# Nanobody replacements against a mycobacterial HTH cro/C1-type protein

The target was an HTH cro/C1-type domain-containing protein from Mycobacteriaceae.

Target sequence: MIGVVAVPDSTERRAARHSSRAEVAFKRELVASRENAGLSQRRLAELMGVDPAAVRRIERLDSDPNLSTLRQYLTHCWASMELRVISQTTPTTDCRR

Starting nanobody, numbered sequentially: QVQLVESGGGLVQAGGSLRLSCAASGRIFSSLNRAWFRQAPGKEREFVAAVLEGGRTKYADSVKGRFTISRDNAKNTVFLQMNSLKPEDTAVYYCAASSNDEIVDDELDFYYWGQGTQVTVSS

Computed backbone of the complex, before any changes:
């Protein structure tokens, strides 16, 4: 699907300088998990033992939190994450198809 | 899932007024941070105004005194009253929402966006 608006959204462009589109989509799901759990940023921060500014930073579309931080975050939201490596096939000079 | 729909854009003469509306659907976060951003051709999207559920507001310096943001929580709708419009206000206006506890004015803090409505101010 390349039928995106001719000029990409500047928000997506700013986020893409720091994160892939898949990571941005994951960040939206991360925030949705907190919202679905009925937790404010302040309340989640209390559960995690951090200040509320830390939760805001974790949720920023341009941040790169540690996997351990994400696991802690999601555990309090009654959620978890699954990680999978996806191999991409690149053309080679032998062109075997 | 939150969906945002803007309306009220159009063509207006300099010095005129327009009122934009942004209706949100999705019950989970009717009390979200609600904001307006705008993007002129060839420019980055910029913050215009925001309002928290409790009524606290923030405005970009370029629109203070001319624009007023308000919300009707019963209708889950946010408004932007734009007075004394100038040609430099010409842009696509986007409404946005987030579940931040404090008022925020950076597009990277907002997770839900409308499709935008065009405002054109002729001189």
């Amino acid at each position: 699907m390349i039928g995106v608006v001719a000029v990409p959204d500047s928000t997506e462009r700013r986020a893409a300088r720091h994160s892939s589109r898949a990571e941005v989509a994951f960040k939206r799901e991360l925030v949705a998990s907190r919202e679905n759990a009925g937790l404010s940023q302040r309340r989640l921060a209390e559960l995690m033992g951090v200040d509320p500014a830390a939760v805001r930073r974790i949720e920023r579309l341009d941040s790169d939190p540690n996997l351990s931080t994400l696991r802690q975050y999601l555990t309090h939201c009654w959620a978890s994450m699954e990680l999978r490596v996806i191999s991409q096939t690149t053309p080679t000079t032998d062109c075997r198809r | 899932q939150v969906q945002l729909v803007e309306s009220g854009g159009g063509l207006v003469q300099a010095g005129g007024s327009l009122r934009l509306s942004c209706a949100a659907s999705g019950r989970i976060f009717s009390s979200l941070n609600r904001a307006w951003f705008r993007q002129a051709p060839g420019k980055e999207r910029e913050f215009v105004a925001a309002v928290l559920e409790g009524g606290r507001t923030k405005y970009a310096d370029s629109v203070k005194g001319r624009f007023t943001i308000s919300r009707d929580n019963a209708k889950n709708t946010v408004f932007l009253q734009m007075n004394s419009l100038k040609p430099e206000d010409t842009a696509v206006y986007y409404c946005a929402a987030s579940s931040n506890d404090e008022i925020v004015d950076d597009e990277l803090d907002f997770y839900y966006w409308g499709q935008g409505t065009q405002v054109t101010v002729s001189s």

All structures and binding outcomes here were predicted by computation, and none was measured.

## CDR1 and CDR3 at the target's E35 and Q41

The first variant combined F29->I, D106->G and Y112->W. In the nanobody, F29 in CDR1 had rested against the target's E35, while in CDR3, Y112 hydrogen-bonded to E35 and D106 formed salt bridges with the target's R14 and R60. Predicted binding was greatly reduced. No reliable complex emerged, possibly because both an acid and a hydroxyl were lost.

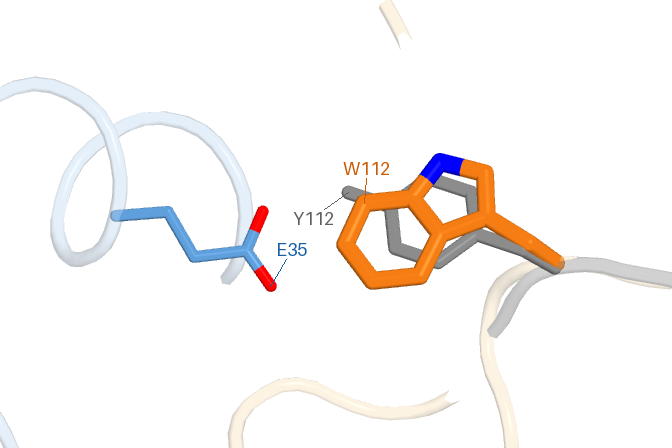
Y112->W overlaid on the parent pose near the target's E35, with the old side chain gray, the new one orange and target residues blue. Dashes in these pictures mark polar contacts in a single prediction; the text goes by what most predictions agree on, which may be fewer bonds.

Next came F29->R, S99->T and D101->E. F29 had touched the target's E35, S99 in CDR3 hydrogen-bonded to its R34 and E35, and D101 bonded to Q41 and the backbone of R42. The set was predicted to be very damaging, leaving placement uncertain. Even conservative replacements add bulk, which may have upset these short polar contacts.

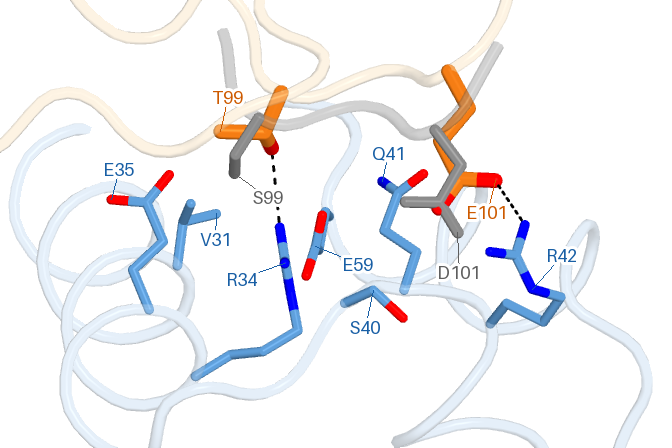
S99->T and D101->E near the target's R34, E35, Q41 and R42.

N100->Q, E107->Q and D109->W all lay in CDR3. N100 had leaned on the target's Q41, E107 engaged its T11 and R14, and D109 paired with R56 and R60. This variant was predicted to bind more weakly. The nanobody repositioned, and both glutamines only grazed the target. W109 lay against the two arginines but could not balance their charge, a plausible cost. D101 gained a salt bridge to the target's R56 but lost its bond to R42.

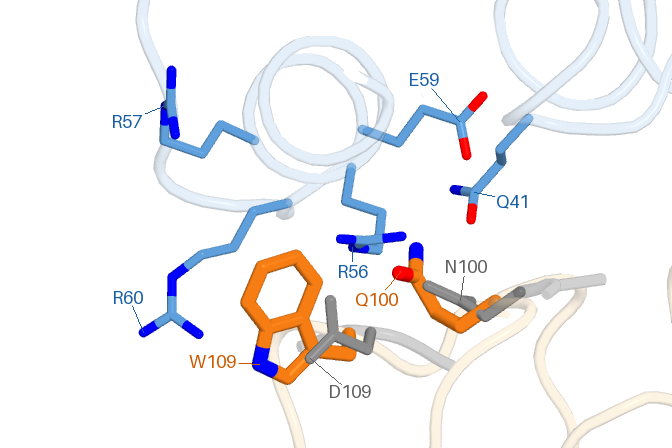
D109->W and N100->Q near the target's Q41, R56 and R60.

Another CDR3 variant carried S99->W, D101->W, E107->Y and Y112->K. The original residues had bonded to the target at R34/E35, Q41/R42, T11/R14 and E35, respectively. The predicted effect was strongly negative, with no dependable binding arrangement. Large rings probably fit poorly where small polar groups had been.

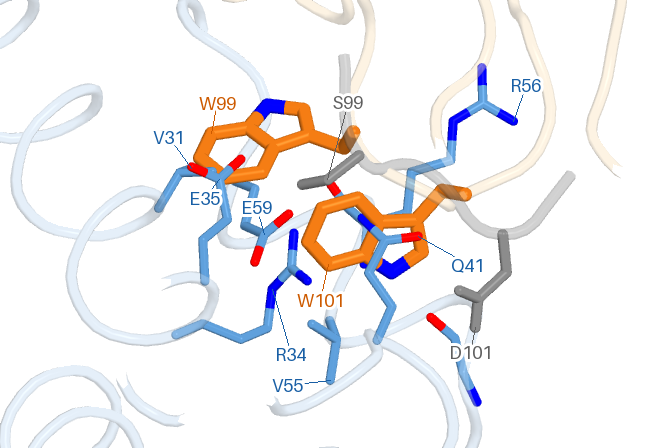
D101->W and S99->W overlaid on the parent pose near the target's R34, E35 and Q41.

## The target's R56 to D62 stretch and the E35 helix

I28->T and L32->Y, at CDR1 positions without lasting target contact, accompanied L108->M and D109->E. L108 had touched the target's R14, A15, L61 and D62, sharing a backbone hydrogen bond with L61, and D109 had paired with R56 and R60. The combination was predicted to strengthen binding and became the parent sequence.

Y32 now lay against the target's E35, while T28 stayed clear. M108 retained the backbone bond and the contacts with L61 and D62. E109 kept both salt bridges and also nestled against the arginines. Elsewhere, the nanobody's R27 gained a salt bridge to E35, while F29 left E35 and E102 lost its pairing with the target's R42. The added ring and the longer acid may both have improved the fit, though neither was tested alone.

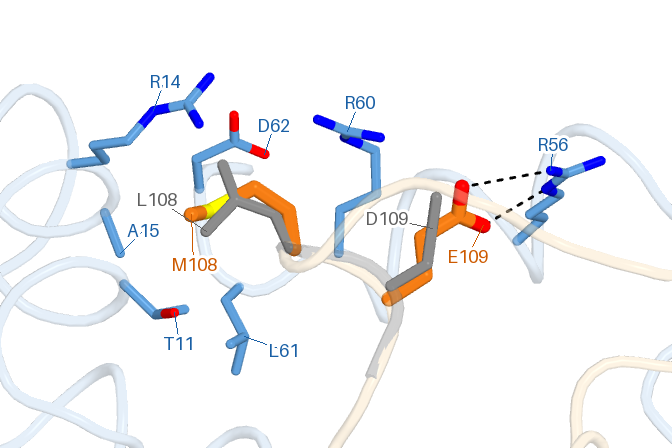
L108->M and D109->E near the target's R56, R60, L61 and D62.

That parent then received Y32->L, E109->Q, Y111->N and Y112->W. Y32 and Y112 had contacted the target's E35, and E109 its R56 and R60. Y111 in CDR3 covered the target's V31, E59 and L61 and bonded to the E59 backbone. Binding was predicted to be far weaker, and the complex could not be modelled convincingly. Neutralizing E109 and stripping the ring from a partly hydrophobic patch were both plausible causes.

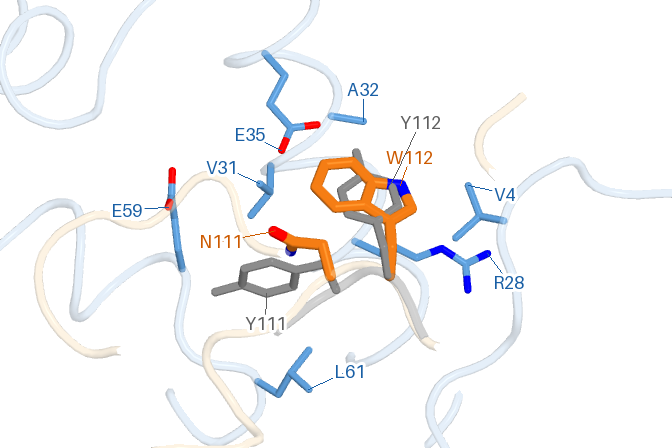
Y111->N and Y112->W overlaid on the parent pose near the target's V31, E35, E59 and L61.

Y32->Q, N100->D, F110->Q and Y112->F followed. The tyrosines had sat against the target's E35, N100 hydrogen-bonded to its Q41, and F110 in CDR3 only brushed L61. These replacements were predicted to weaken binding severely. Without a trustworthy pose the cause was unclear, although phenylalanine cannot supply the hydroxyl that Y112 offered to E35.

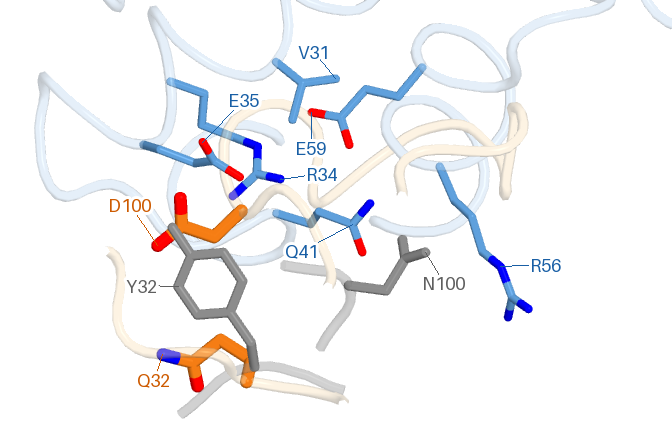
N100->D and Y32->Q overlaid on the parent pose near the target's E35 and Q41.

S99->A, Y111->T and Y112->A each shortened a side chain. S99 had bonded to the target's R34 and E35, Y111 spanned its V31, E59 and L61, and Y112 bonded to E35. Predicted binding fell sharply. In an altered pose, A99 made only glancing contact and A112 none that lasted. T111 still touched V31 and L61, and its backbone bonded to the target's R28, but it no longer reached E59. N100 picked up contact with the target's R56, while D101 lost its bond to the Q41 backbone. The nanobody's R27 and Y32 also let go of E35, suggesting that the contacts around this glutamate supported one another.

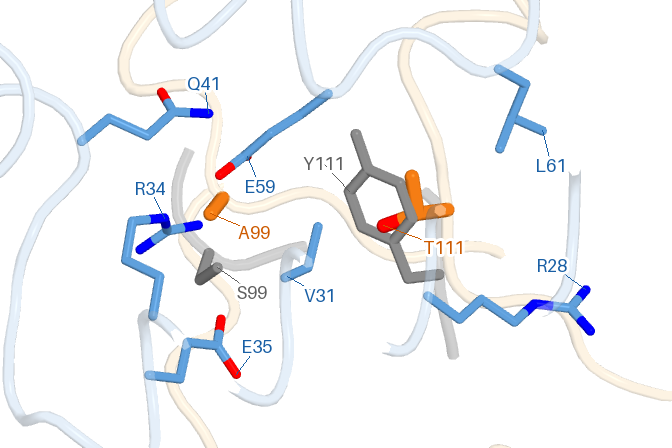
Y111->T and S99->A near the target's R28, V31, R34, E35 and L61.

The next replacements were Y32->S, D101->N and F110->L. Y32 had touched the target's E35, D101 was hydrogen-bonded to its Q41 and R42, and F110 skimmed L61. Together they were predicted to be highly damaging, and no clear pose was found. Asparagine matches aspartate in size but is a weaker acceptor for backbone NH groups, which may have mattered alongside the missing ring at 32.

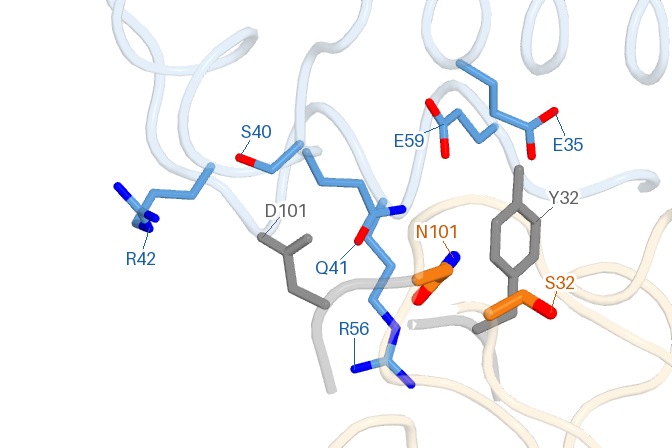
D101->N and Y32->S overlaid on the parent pose near the target's E35, Q41 and R42.

Y32->R, E107->P, Y111->F and Y112->W were tried together. Y32 and Y112 had engaged the target's E35, Y111 bonded to its E59 backbone, and E107 by now only grazed L61. The variant was predicted to bind much more weakly, with its position unresolved. Retaining aromatic rings at 111 and 112 did not suffice here. The lost hydroxyls or proline's constraint on the loop could have been responsible.

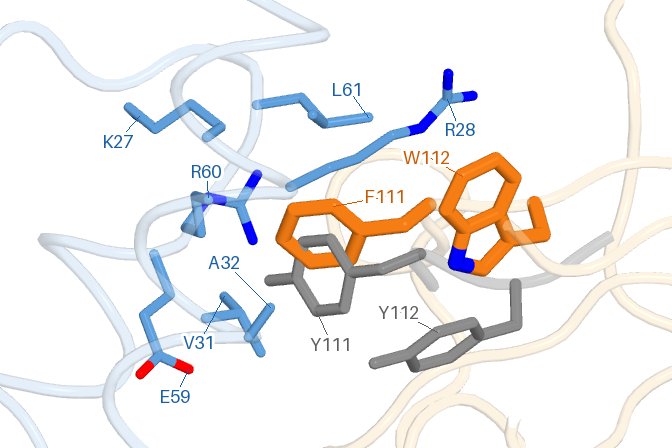
Y111->F and Y112->W near the target's R28, V31, E59 and L61.

## The target's G38 to R42 segment and neighbouring contacts

D101->Y, D106->E and M108->K altered residues that had held the target's Q41/R42, R60 and L61/D62, respectively. The predicted effect was heavily negative, and no credible complex formed. Tyrosine may have been too large for the aspartate's site, and lysine put a positive charge near an arginine-rich surface.

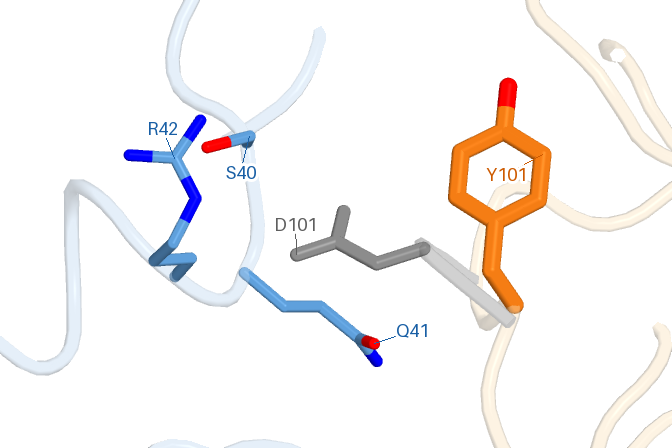
D101->Y overlaid on the parent pose near the target's S40, Q41 and R42.

F29->Y and R34->E in the nanobody's CDR1 came with L52->S in CDR2. None of these positions had a persistent target contact in the parent. The set was predicted to be advantageous and became the new parent sequence.

The nanobody settled differently, with Y29 lying across the target's E35, G38 and L39 and hydrogen-bonding to the S40 backbone. T28 gained a bond to the target's N36, while the nanobody's R27 lost its salt bridge to E35. The new hydroxyl probably helped anchor CDR1 to this loop. E34 and S52 remained off the interface, but could have contributed through overall charge or loop shape.

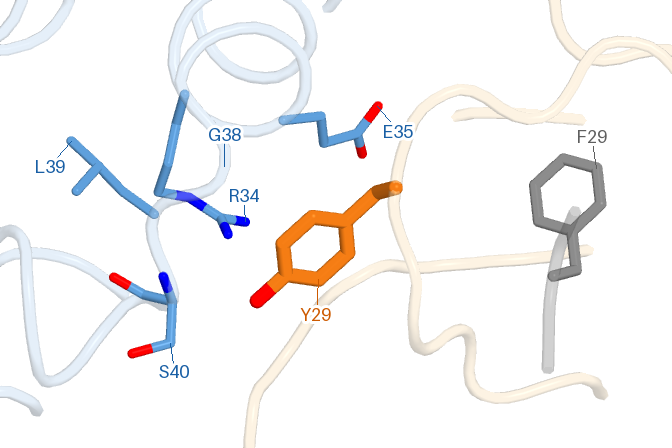
F29->Y near the target's E35, G38, L39 and S40, with the old binder overlaid on the new pose.

Y29->F, N100->R and Y111->Q were made in this parent. Y29 had bonded to the target's S40 backbone and N100 to its Q41, while Y111 covered V31, E59 and L61 and used its own backbone to bond to R28. Predicted binding dropped steeply, with no well-defined pose. Losing the hydroxyl at 29 may have contributed, but so could losing the ring at 111 or adding a long cation at 100.

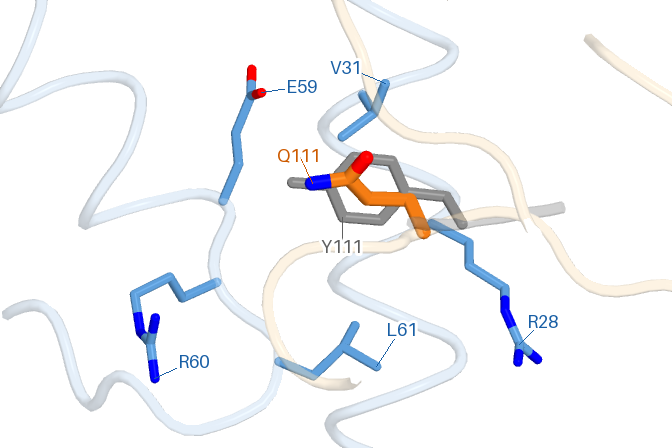
Y111->Q near the target's R28, V31, E59 and L61.

S99->G, N100->K and D106->G replaced the nanobody's partners for the target's R34/E35, Q41 and R60, respectively. They were predicted to weaken binding drastically, and placement became unreliable. The glycines removed polar contacts and may have loosened CDR3, while the added positive charge probably suited the target's nearby arginines poorly.

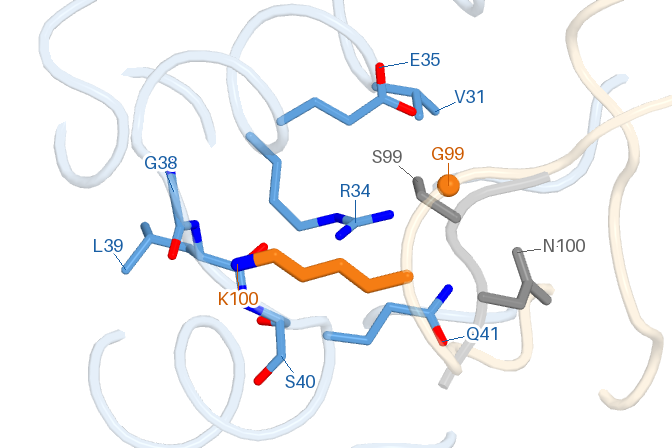
N100->K and S99->G overlaid on the parent pose near the target's R34, E35 and Q41.

## The target's R34, E35 and L61

In the variant with Y32->N, S99->Y and M108->E, the original Y32 and S99 had both hydrogen-bonded to the target's E35, with S99 also reaching its R34. M108 had lain against L61 and D62. The result was predicted to be severely damaging and gave no convincing complex. Tyrosine may have crowded the serine's site, and glutamate could have been repelled by the target's D62.

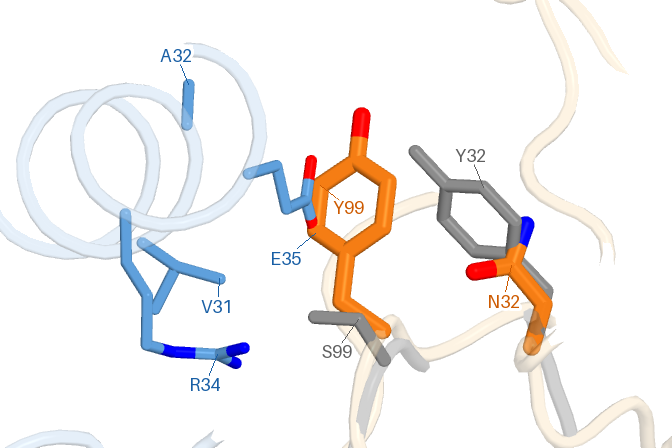
S99->Y and Y32->N overlaid on the parent pose near the target's R34 and E35.

S99->G, M108->S, F110->Y and Y111->Q came next. S99 had bonded to the target's R34 and E35, and the other three all bordered its L61, F110 only marginally. Modelled binding was greatly reduced, with the docking uncertain. Polar residues at 108 and 111 probably covered the target's L61 and V31 less well.

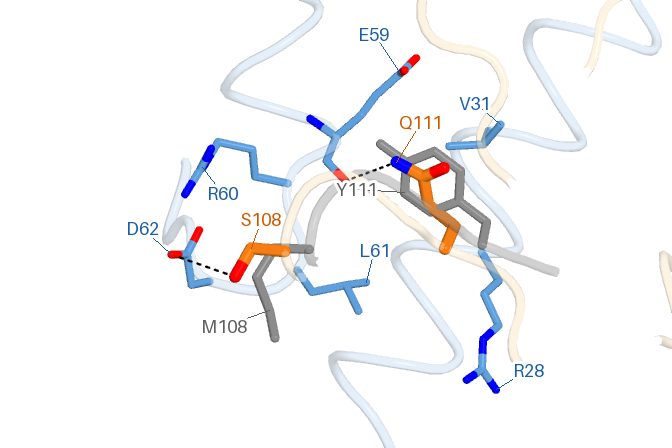
Y111->Q and M108->S near the target's V31, E59, L61 and D62.

T28->I, Y32->W and S99->G each removed a hydroxyl. T28 had bonded to the target's N36, Y32 to its E35, and S99 to its R34 and E35. This variant was predicted to bind far more weakly. I28 and W32 made no lasting contact, and G99 had only a backbone bond to the target's R34. Y29 lost the target's L39 and S40, and M108 no longer packed against L61, although D101 gained contact with S40 and a salt bridge to R42. The hydroxyls may have positioned both loops.

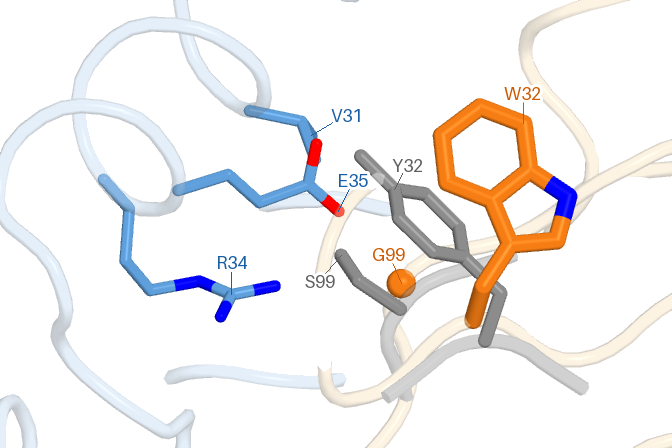
S99->G and Y32->W near the target's V31, R34 and E35.

## The whole interface

The best design carried I28->T, F29->Y, L32->Y, R34->E, L52->S, L108->M and D109->E. It was predicted to bind far more tightly than the starting nanobody, with moderate confidence in the modelled interface.

Final sequence: QVQLVESGGGLVQAGGSLRLSCAASGRTYSSYNEAWFRQAPGKEREFVAAVSEGGRTKYADSVKGRFTISRDNAKNTVFLQMNSLKPEDTAVYYCAASSNDEIVDDEMEFYYWGQGTQVTVSS

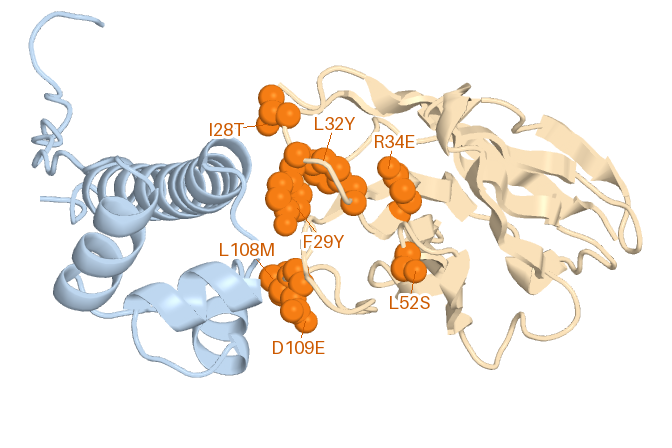
The final complex, with the target pale blue, the nanobody pale orange and side chains that differ from the start as orange spheres.

Since replacements always came in groups, preferences at individual positions remained inferences. The predictions favored hydroxyl-bearing nanobody residues around the target's E35: a small S99 and the aromatic Y32 and Y112. They also favored T28 beside the target's N36 and Y29 along its G38 to S40 loop.

The compact, polar N100 and D101 suited the target's Q41 and R42. The acids D106 and E109 suited its R60, with E109 also reaching R56. Hydrophobic M108 and aromatic Y111 covered the target's L61, while Y111 extended to V31 and bonded to the E59 backbone.

The predictions disfavored variants that enlarged 99 or 101, removed the hydroxyls facing E35, neutralized 106 or 109, placed positive charge at 100, or put polar side chains in place of M108 or the Y111 ring.